User: The target is an IreB family regulatory phosphoprotein from Bacillota: MDLTPQERQVLEVVFTALQERGYDPARQLAHFLVTGEPAYITAHRGARTQAQRLDRVRLVEALVRAYLEPQFRPSSSGNDSPHEGGRAGSG

The starting nanobody, numbered sequentially along its chain: EVQLVESGGGVVQPGGSLRLSCVASRIISSIKLAAWYRQTPGNQRDWLATIDDEDDTFYADSVKGRFTVSRDNAKNTVYLQMNSLRPEDTALYYCRDENRGYWGQGTLVTVSS

A model of the two together, with the target as the first chain:
């Protein structure tokens, strides 16, 4: 489940605008995604308006899957490579 | 390191008012995005109000019209004016530097007759 091009573009605008105003963009985005409160996103460069176009549940789902699914796959190392140990790493 | 210090808590009757203050204790500190939260025993911290570095303000529905957040950049201080207080506003009140993730220690507000 990948981010859409529109989601990627909005995130770039938002991240850049937050950096320009001296915020930690990851922290601000996390709060916005969890709460839906636009206060966490600066109004600078229209970022607040752009952020409100995001489907927050879809975006969070995509991020959670990208981080967690590789870590919680059932271990099946015997089937990853017949002769050399290949395994999914964490993290 | 930034240390946030809340003050202004106390005991007040229903319908009363209090003003909380949050100051960064170190001169190198500035609060760009400040928020107020509160916590009652057995519950998670609830967001109340936020003020950004452009002085835009935002409020939770539960306090809108009764609470006002403001700032004085010269003093590196953020305020929460609480009016028309109710017994359910009794809680430990925290300020937070949302840009850096720092919390204050909290100031207790008790609303009882």

Model: All structures and binding effects here are computed predictions, with no experimental measurements behind them.

User: In the binder's CDR2, D52 forms a salt bridge with target R48, while E54 packs against target R21 and hydrogen-bonds to T42. R100 in CDR3 grazes target R27. Does predicted binding survive D52W+E54Q+R100G intact?

Model: No, it weakens, and no reliable pose emerges. Removing two negative charges near target arginines may be responsible, though the mutations cannot be separated.

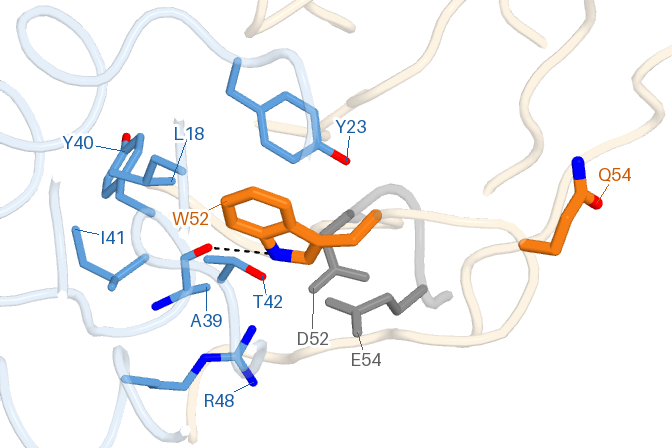
D52W and E54Q near target Y23, T42 and R48, with old side chains gray, new ones orange and target residues blue. Dashes in these pictures mark polar contacts in a single prediction; the discussion ignores those that don't recur across predictions.

User: Binder T50 rests against target A39, and N99 skims target G22, Y23, D24, R27 and Q28. Judge T50S+N99T: does predicted binding drop?

Model: No, it climbs, making this the running best. S50 only brushes A39, but T99 gains a backbone hydrogen bond to R27. Branched threonine may steady CDR3.

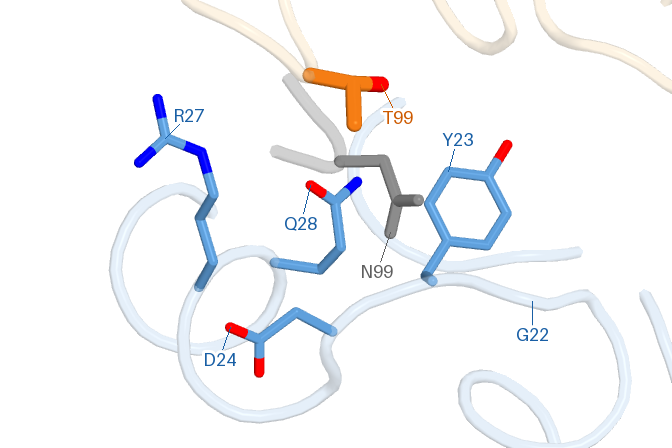
N99T near target Y23, R27 and Q28.

User: Binder D53 pairs with target R21 and both hydrogen-bonds and packs with Y23. E98 does both with target Y40. Your verdict on D53L+E98D: tighter, looser or the same?

Model: Much looser in the prediction, with no dependable pose. Leucine cannot keep D53's polar bonds, and the shorter aspartate may fall short of Y40.

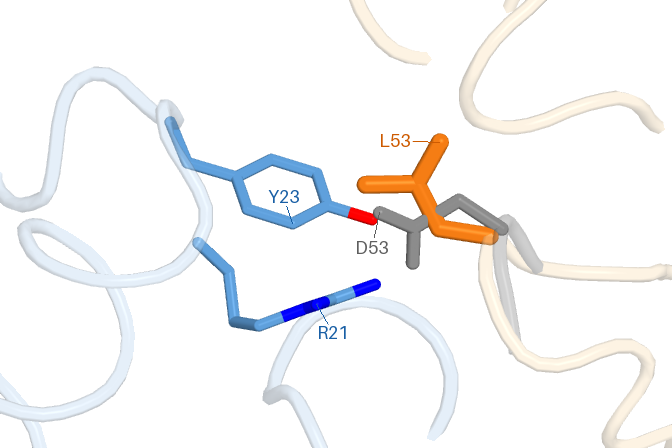
D53L overlaid on the earlier pose, near target R21 and Y23.

User: Binder E54 meets target R21 and T42, and F58 lies against target P38, A39 and R48. Quick check on E54D+F58L: gain, loss or wash?

Model: A large predicted loss. Both side chains shrink, but without a credible pose, the cause is unclear.

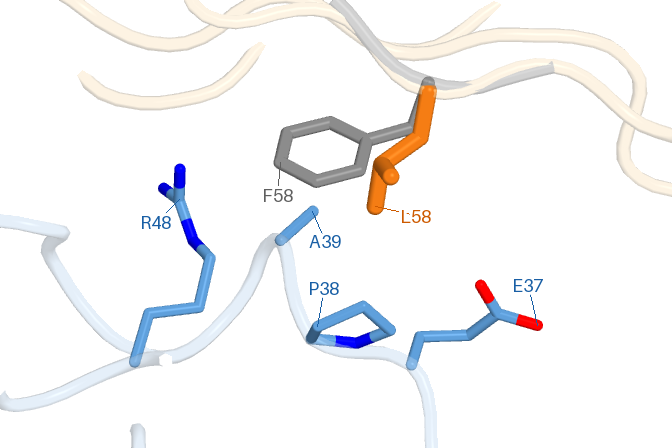
F58L overlaid on the earlier pose, near target P38, A39 and R48.

User: Binder L33, in CDR1, packs against target A39 and Y40, and D56 pairs with target R48. Does modelled binding survive L33P+D56E?

Model: No, it weakens sharply, leaving the pose uncertain. Proline may distort the backbone, or the longer glutamate may misplace its charge.

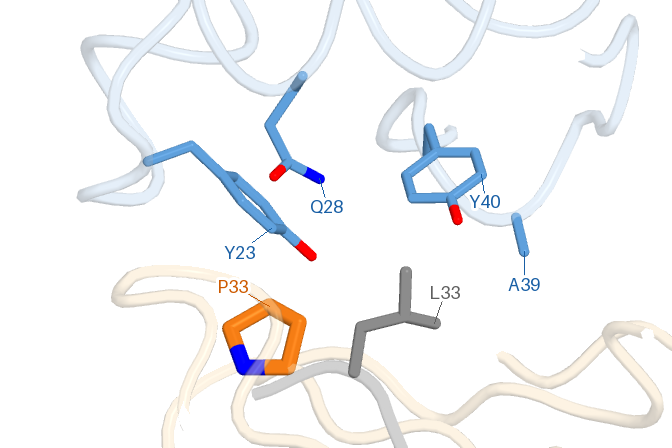
L33P near target Y23, A39 and Y40.

User: With binder L33 against target A39 and Y40, and R100 grazing R27, judge L33Y+R100Y: does predicted binding drop?

Model: Yes, steeply, and no convincing pose remains. Tyrosine may be too bulky at 33, although R100Y could contribute.

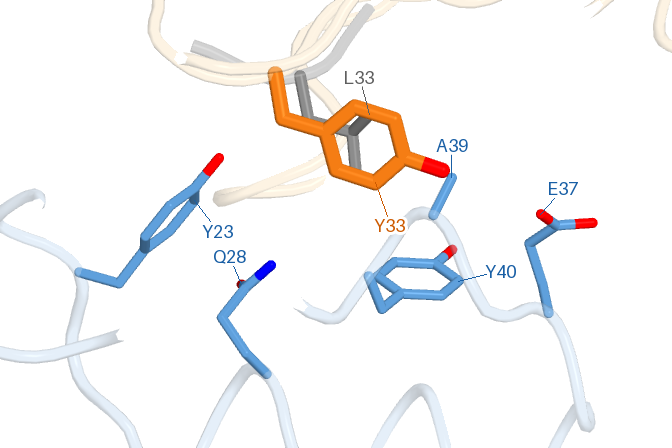
L33Y near target Y23, A39 and Y40.

User: Binder L33 and E98 both touch target Y40. Is L33R+E98R tighter, looser or the same?

Model: Far looser in the model, with no trustworthy pose. Two long, positive side chains probably suit the largely nonpolar A39 and Y40 patch poorly.

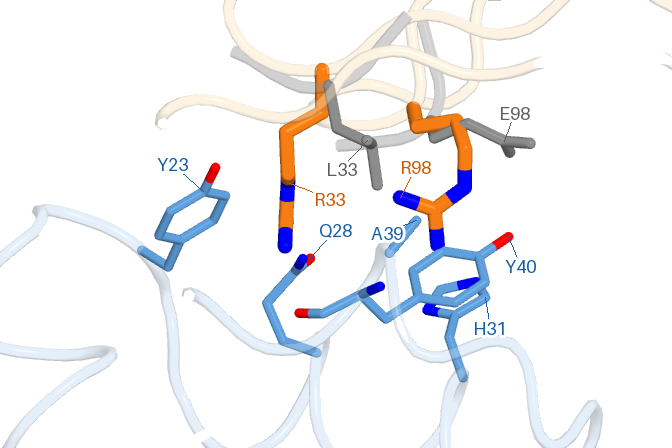
E98R and L33R overlaid on the earlier pose, near target Y23, A39 and Y40.

User: Binder F58 covers target P38, A39 and R48, and E98 hydrogen-bonds and packs with Y40. F58L+E98L: gain, loss or wash?

Model: A predicted gain, and the new running best. L58 keeps P38 and R48, while L98 packs against A39 and Y40 and makes a backbone hydrogen bond to target Q28. Binder L33 trades A39 for Y23, Y37 and D52 gain hydrogen bonds, and E54 loses its own. Leucine at 98 plausibly suits this patch better than a charge. The earlier loss with F58L may therefore reflect E54D, or a need for L98.

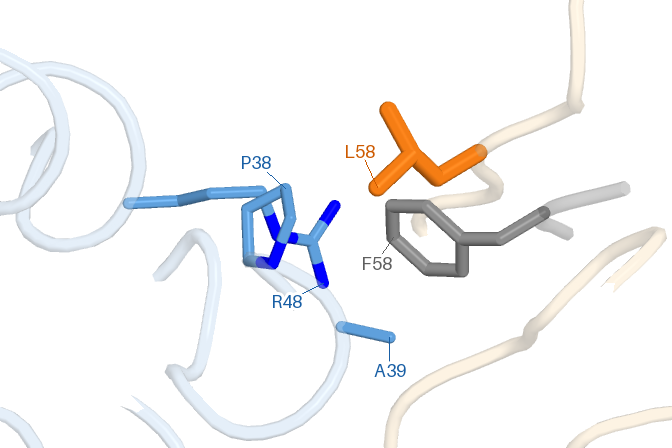
F58L near target P38, A39 and R48.

User: Binder S29 has no stable target contact, T57 brushes target R48, and R100 now has no stable contact either. Does predicted binding survive S29Y+T57I+R100E?

Model: Yes, and it improves, so this becomes the running best. Y29 and I57 add no contacts, and E100 grazes target R27, whose charge may favor glutamate. Binder D52 switches its hydrogen bond from target A43 to Y23, D56 picks up A43's backbone, and D53 loses its salt bridge. No single mutation can take the credit.

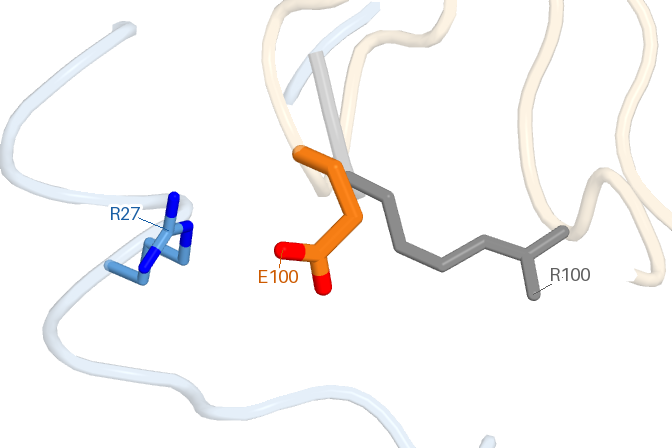
R100E near target R27.

User: Binder R96 now hydrogen-bonds to target Y40, and E100 grazes R27. Judge R96G+E100K: does predicted binding drop?

Model: No, it holds about steady, and the running best stays. G96 loses Y40, binder L98 loses A39, and K100 still grazes R27. Neither R96's bond nor a negative charge at 100 appears essential.

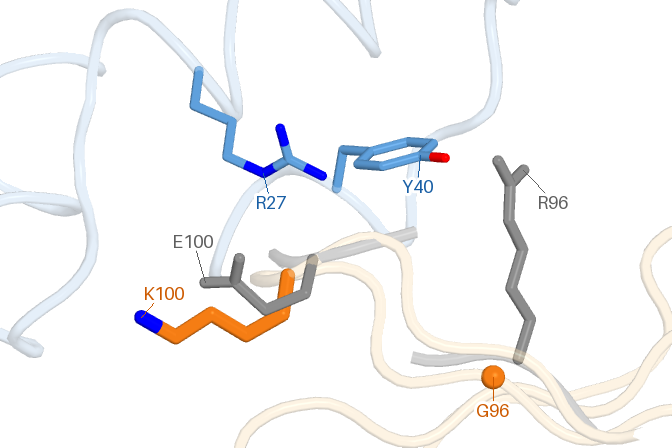
E100K and R96G near target R27 and Y40.

User: Binder L58 sits against target P38, A39 and R48, and L98 against A39 and Y40. Your verdict on L58I+L98P?

Model: Much looser, as predicted binding goes. Both new residues lose A39, and the pose shifts. Despite new contacts for binder L33 and D52, K32 loses its bond to target R21's backbone and binder Y37 leaves target E37. Side-chain shape seems to matter as well as hydrophobicity.

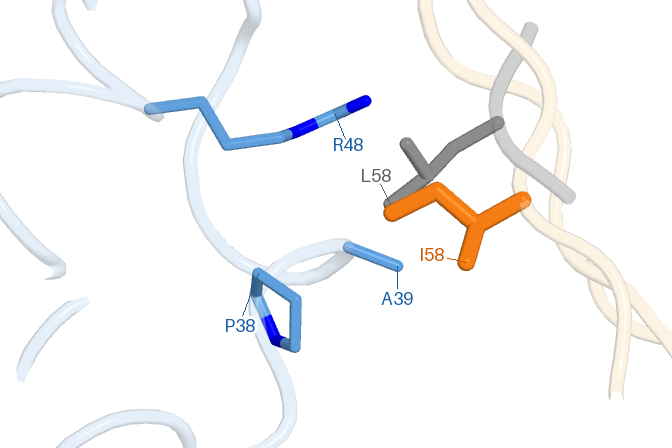
L58I near target P38, A39 and R48.

User: Binder S30 has no lasting target contact, and E54 now only brushes target R21. S30R+E54G: gain, loss or wash?

Model: A computed gain, carried forward as the running best. R30 makes no stable contact and G54 still brushes R21, but binder D52 and D53 both form salt bridges with R21, while D52 lets go of Y23. Glycine may let CDR2 turn both aspartates toward that arginine.

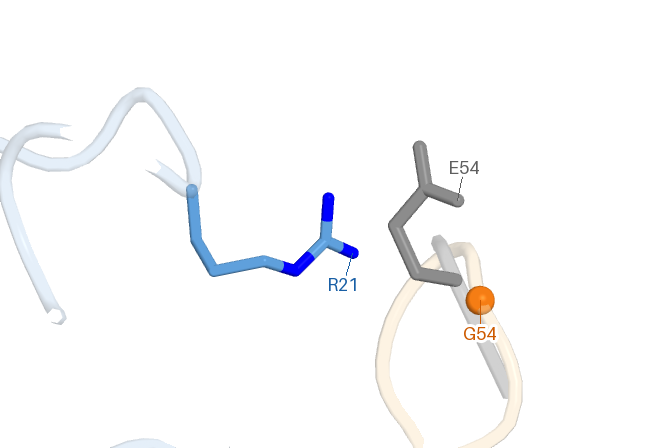
E54G near target R21.

User: Binder R30 and A34 lack stable target contacts, and G54 skims target R21. Does predicted binding survive R30D+A34M+G54E?

Model: No, it weakens. D30 and M34 stay out of contact. E54 packs against R21 and forms a salt bridge with it, but binder D56 loses its bond to target A43. An extra salt bridge does not guarantee improvement.

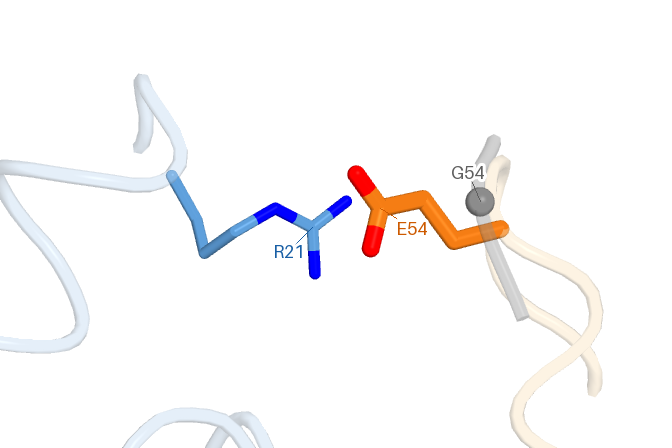
G54E near target R21.

User: Binder D52 pairs with target R21, while T99 packs against Y23 and makes a backbone hydrogen bond to R27. Judge D52V+T99Y: does modelled binding drop?

Model: Yes, severely, with no reliable pose. Valine cannot form the salt bridge, and tyrosine may crowd target Y23.

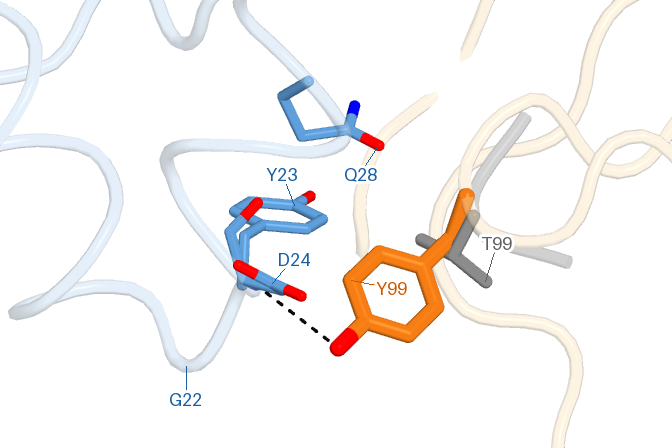
T99Y near target G22, Y23, D24 and Q28.

User: Binder L98 lies against target A39 and Y40, and E100 now makes a backbone hydrogen bond to R27. Is L98Y+E100K tighter, looser or the same?

Model: It is predicted to be far looser, and the pose is unresolved. E100K was tolerated alongside R96G, so the bulkier Y98 is the likelier cause.

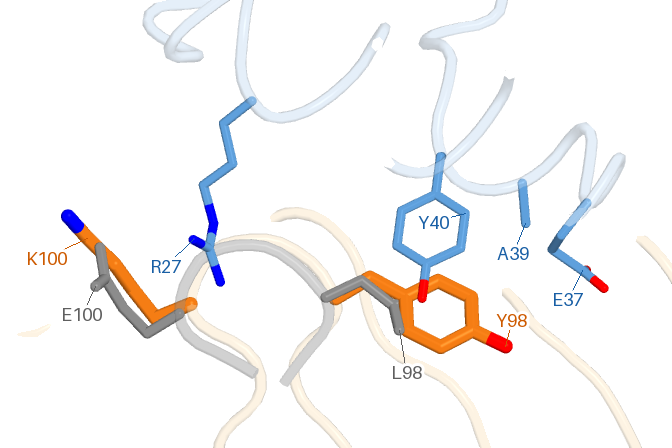
L98Y and E100K near target R27, A39 and Y40.

User: Binder G54 skims target R21, and D56 bonds to A43's backbone and pairs with R48. G54Y+D56L: gain, loss or wash?

Model: A heavy predicted loss, without a dependable pose. Leucine can make neither of D56's side-chain bonds, and tyrosine may crowd the loop.

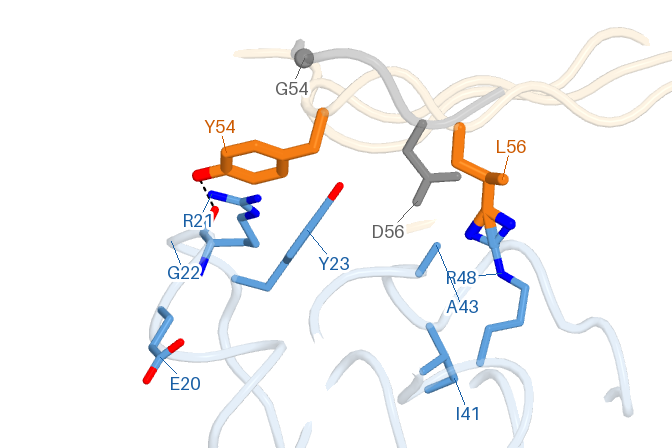
D56L and G54Y near target R21, A43 and R48.

User: Binder Y29 has no stable target contact, and T99 engages target Y23 and R27. Does predicted binding survive Y29S+T99N?

Model: No, it weakens. S29 stays out of contact, and N99 keeps Y23 but loses the backbone bond to R27. That bond arrived with threonine, supporting a role for T99, though Y29S may also matter.

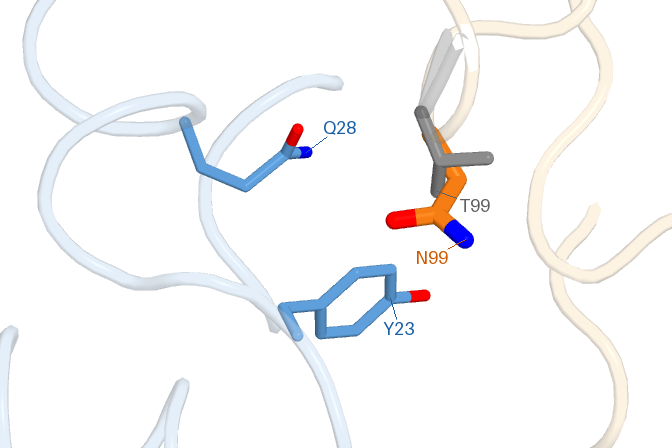
T99N near target Y23 and Q28.

User: Binder L33 packs against target Y23, and R96 hydrogen-bonds to Y40. Judge L33W+R96W: does predicted binding drop?

Model: Yes, greatly, and no credible pose is found. Two tryptophans probably overfill the space beside these tyrosines.

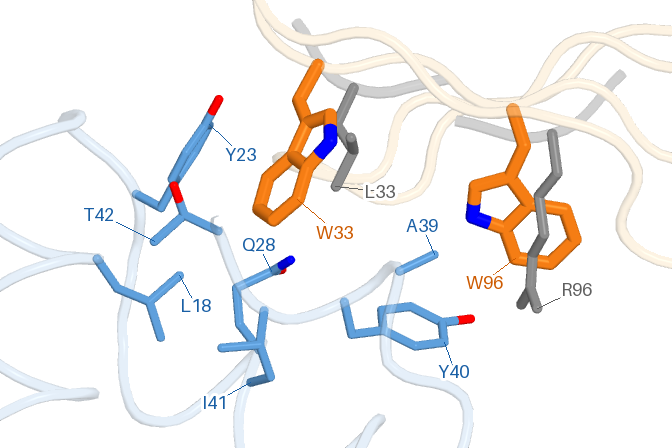
L33W and R96W near target Y23, Q28 and Y40.

User: Which design is best overall?

Model: The one carrying S29Y+S30R+T50S+E54G+T57I+F58L+E98L+N99T+R100E has far better predicted binding than the start, with a confidently modelled interface: EVQLVESGGGVVQPGGSLRLSCVASRIIYRIKLAAWYRQTPGNQRDWLASIDDGDDILYADSVKGRFTVSRDNAKNTVYLQMNSLRPEDTALYYCRDLTEGYWGQGTLVTVSS

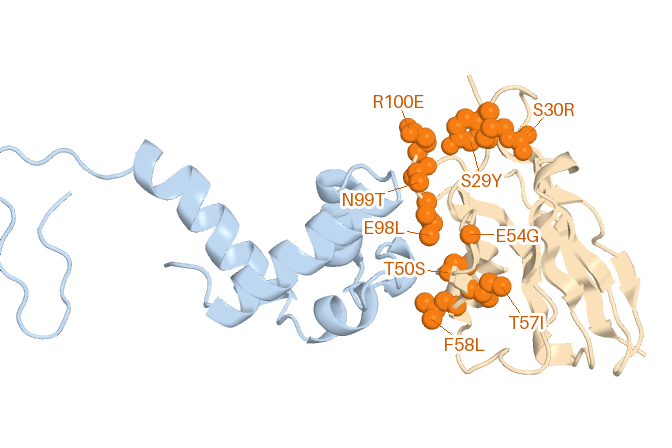
The final complex, with the target pale blue, the binder pale orange and changed side chains as orange spheres.

User: What does this target want from a binder?

Model: The predictions favor aspartates in CDR2, with D52 and D53 facing target R21, and D56 holding target R48 and A43. They favor leucines at binder 33, 58 and 98, covering target Y23, P38, A39 and Y40, along with threonine at 99 beside Y23 and R27, and probably glycine at 54. Binder K32 bonds to target R21's backbone, while framework Y37 and W47 meet target E37 and A39, though none of these three is varied. Positions 96 and 100 look more forgiving.

The predictions argue against hydrophobic replacements for the aspartates, and against proline, arginine or large aromatics at 33 and 98. Because every mutant combines mutations, these preferences remain inferences.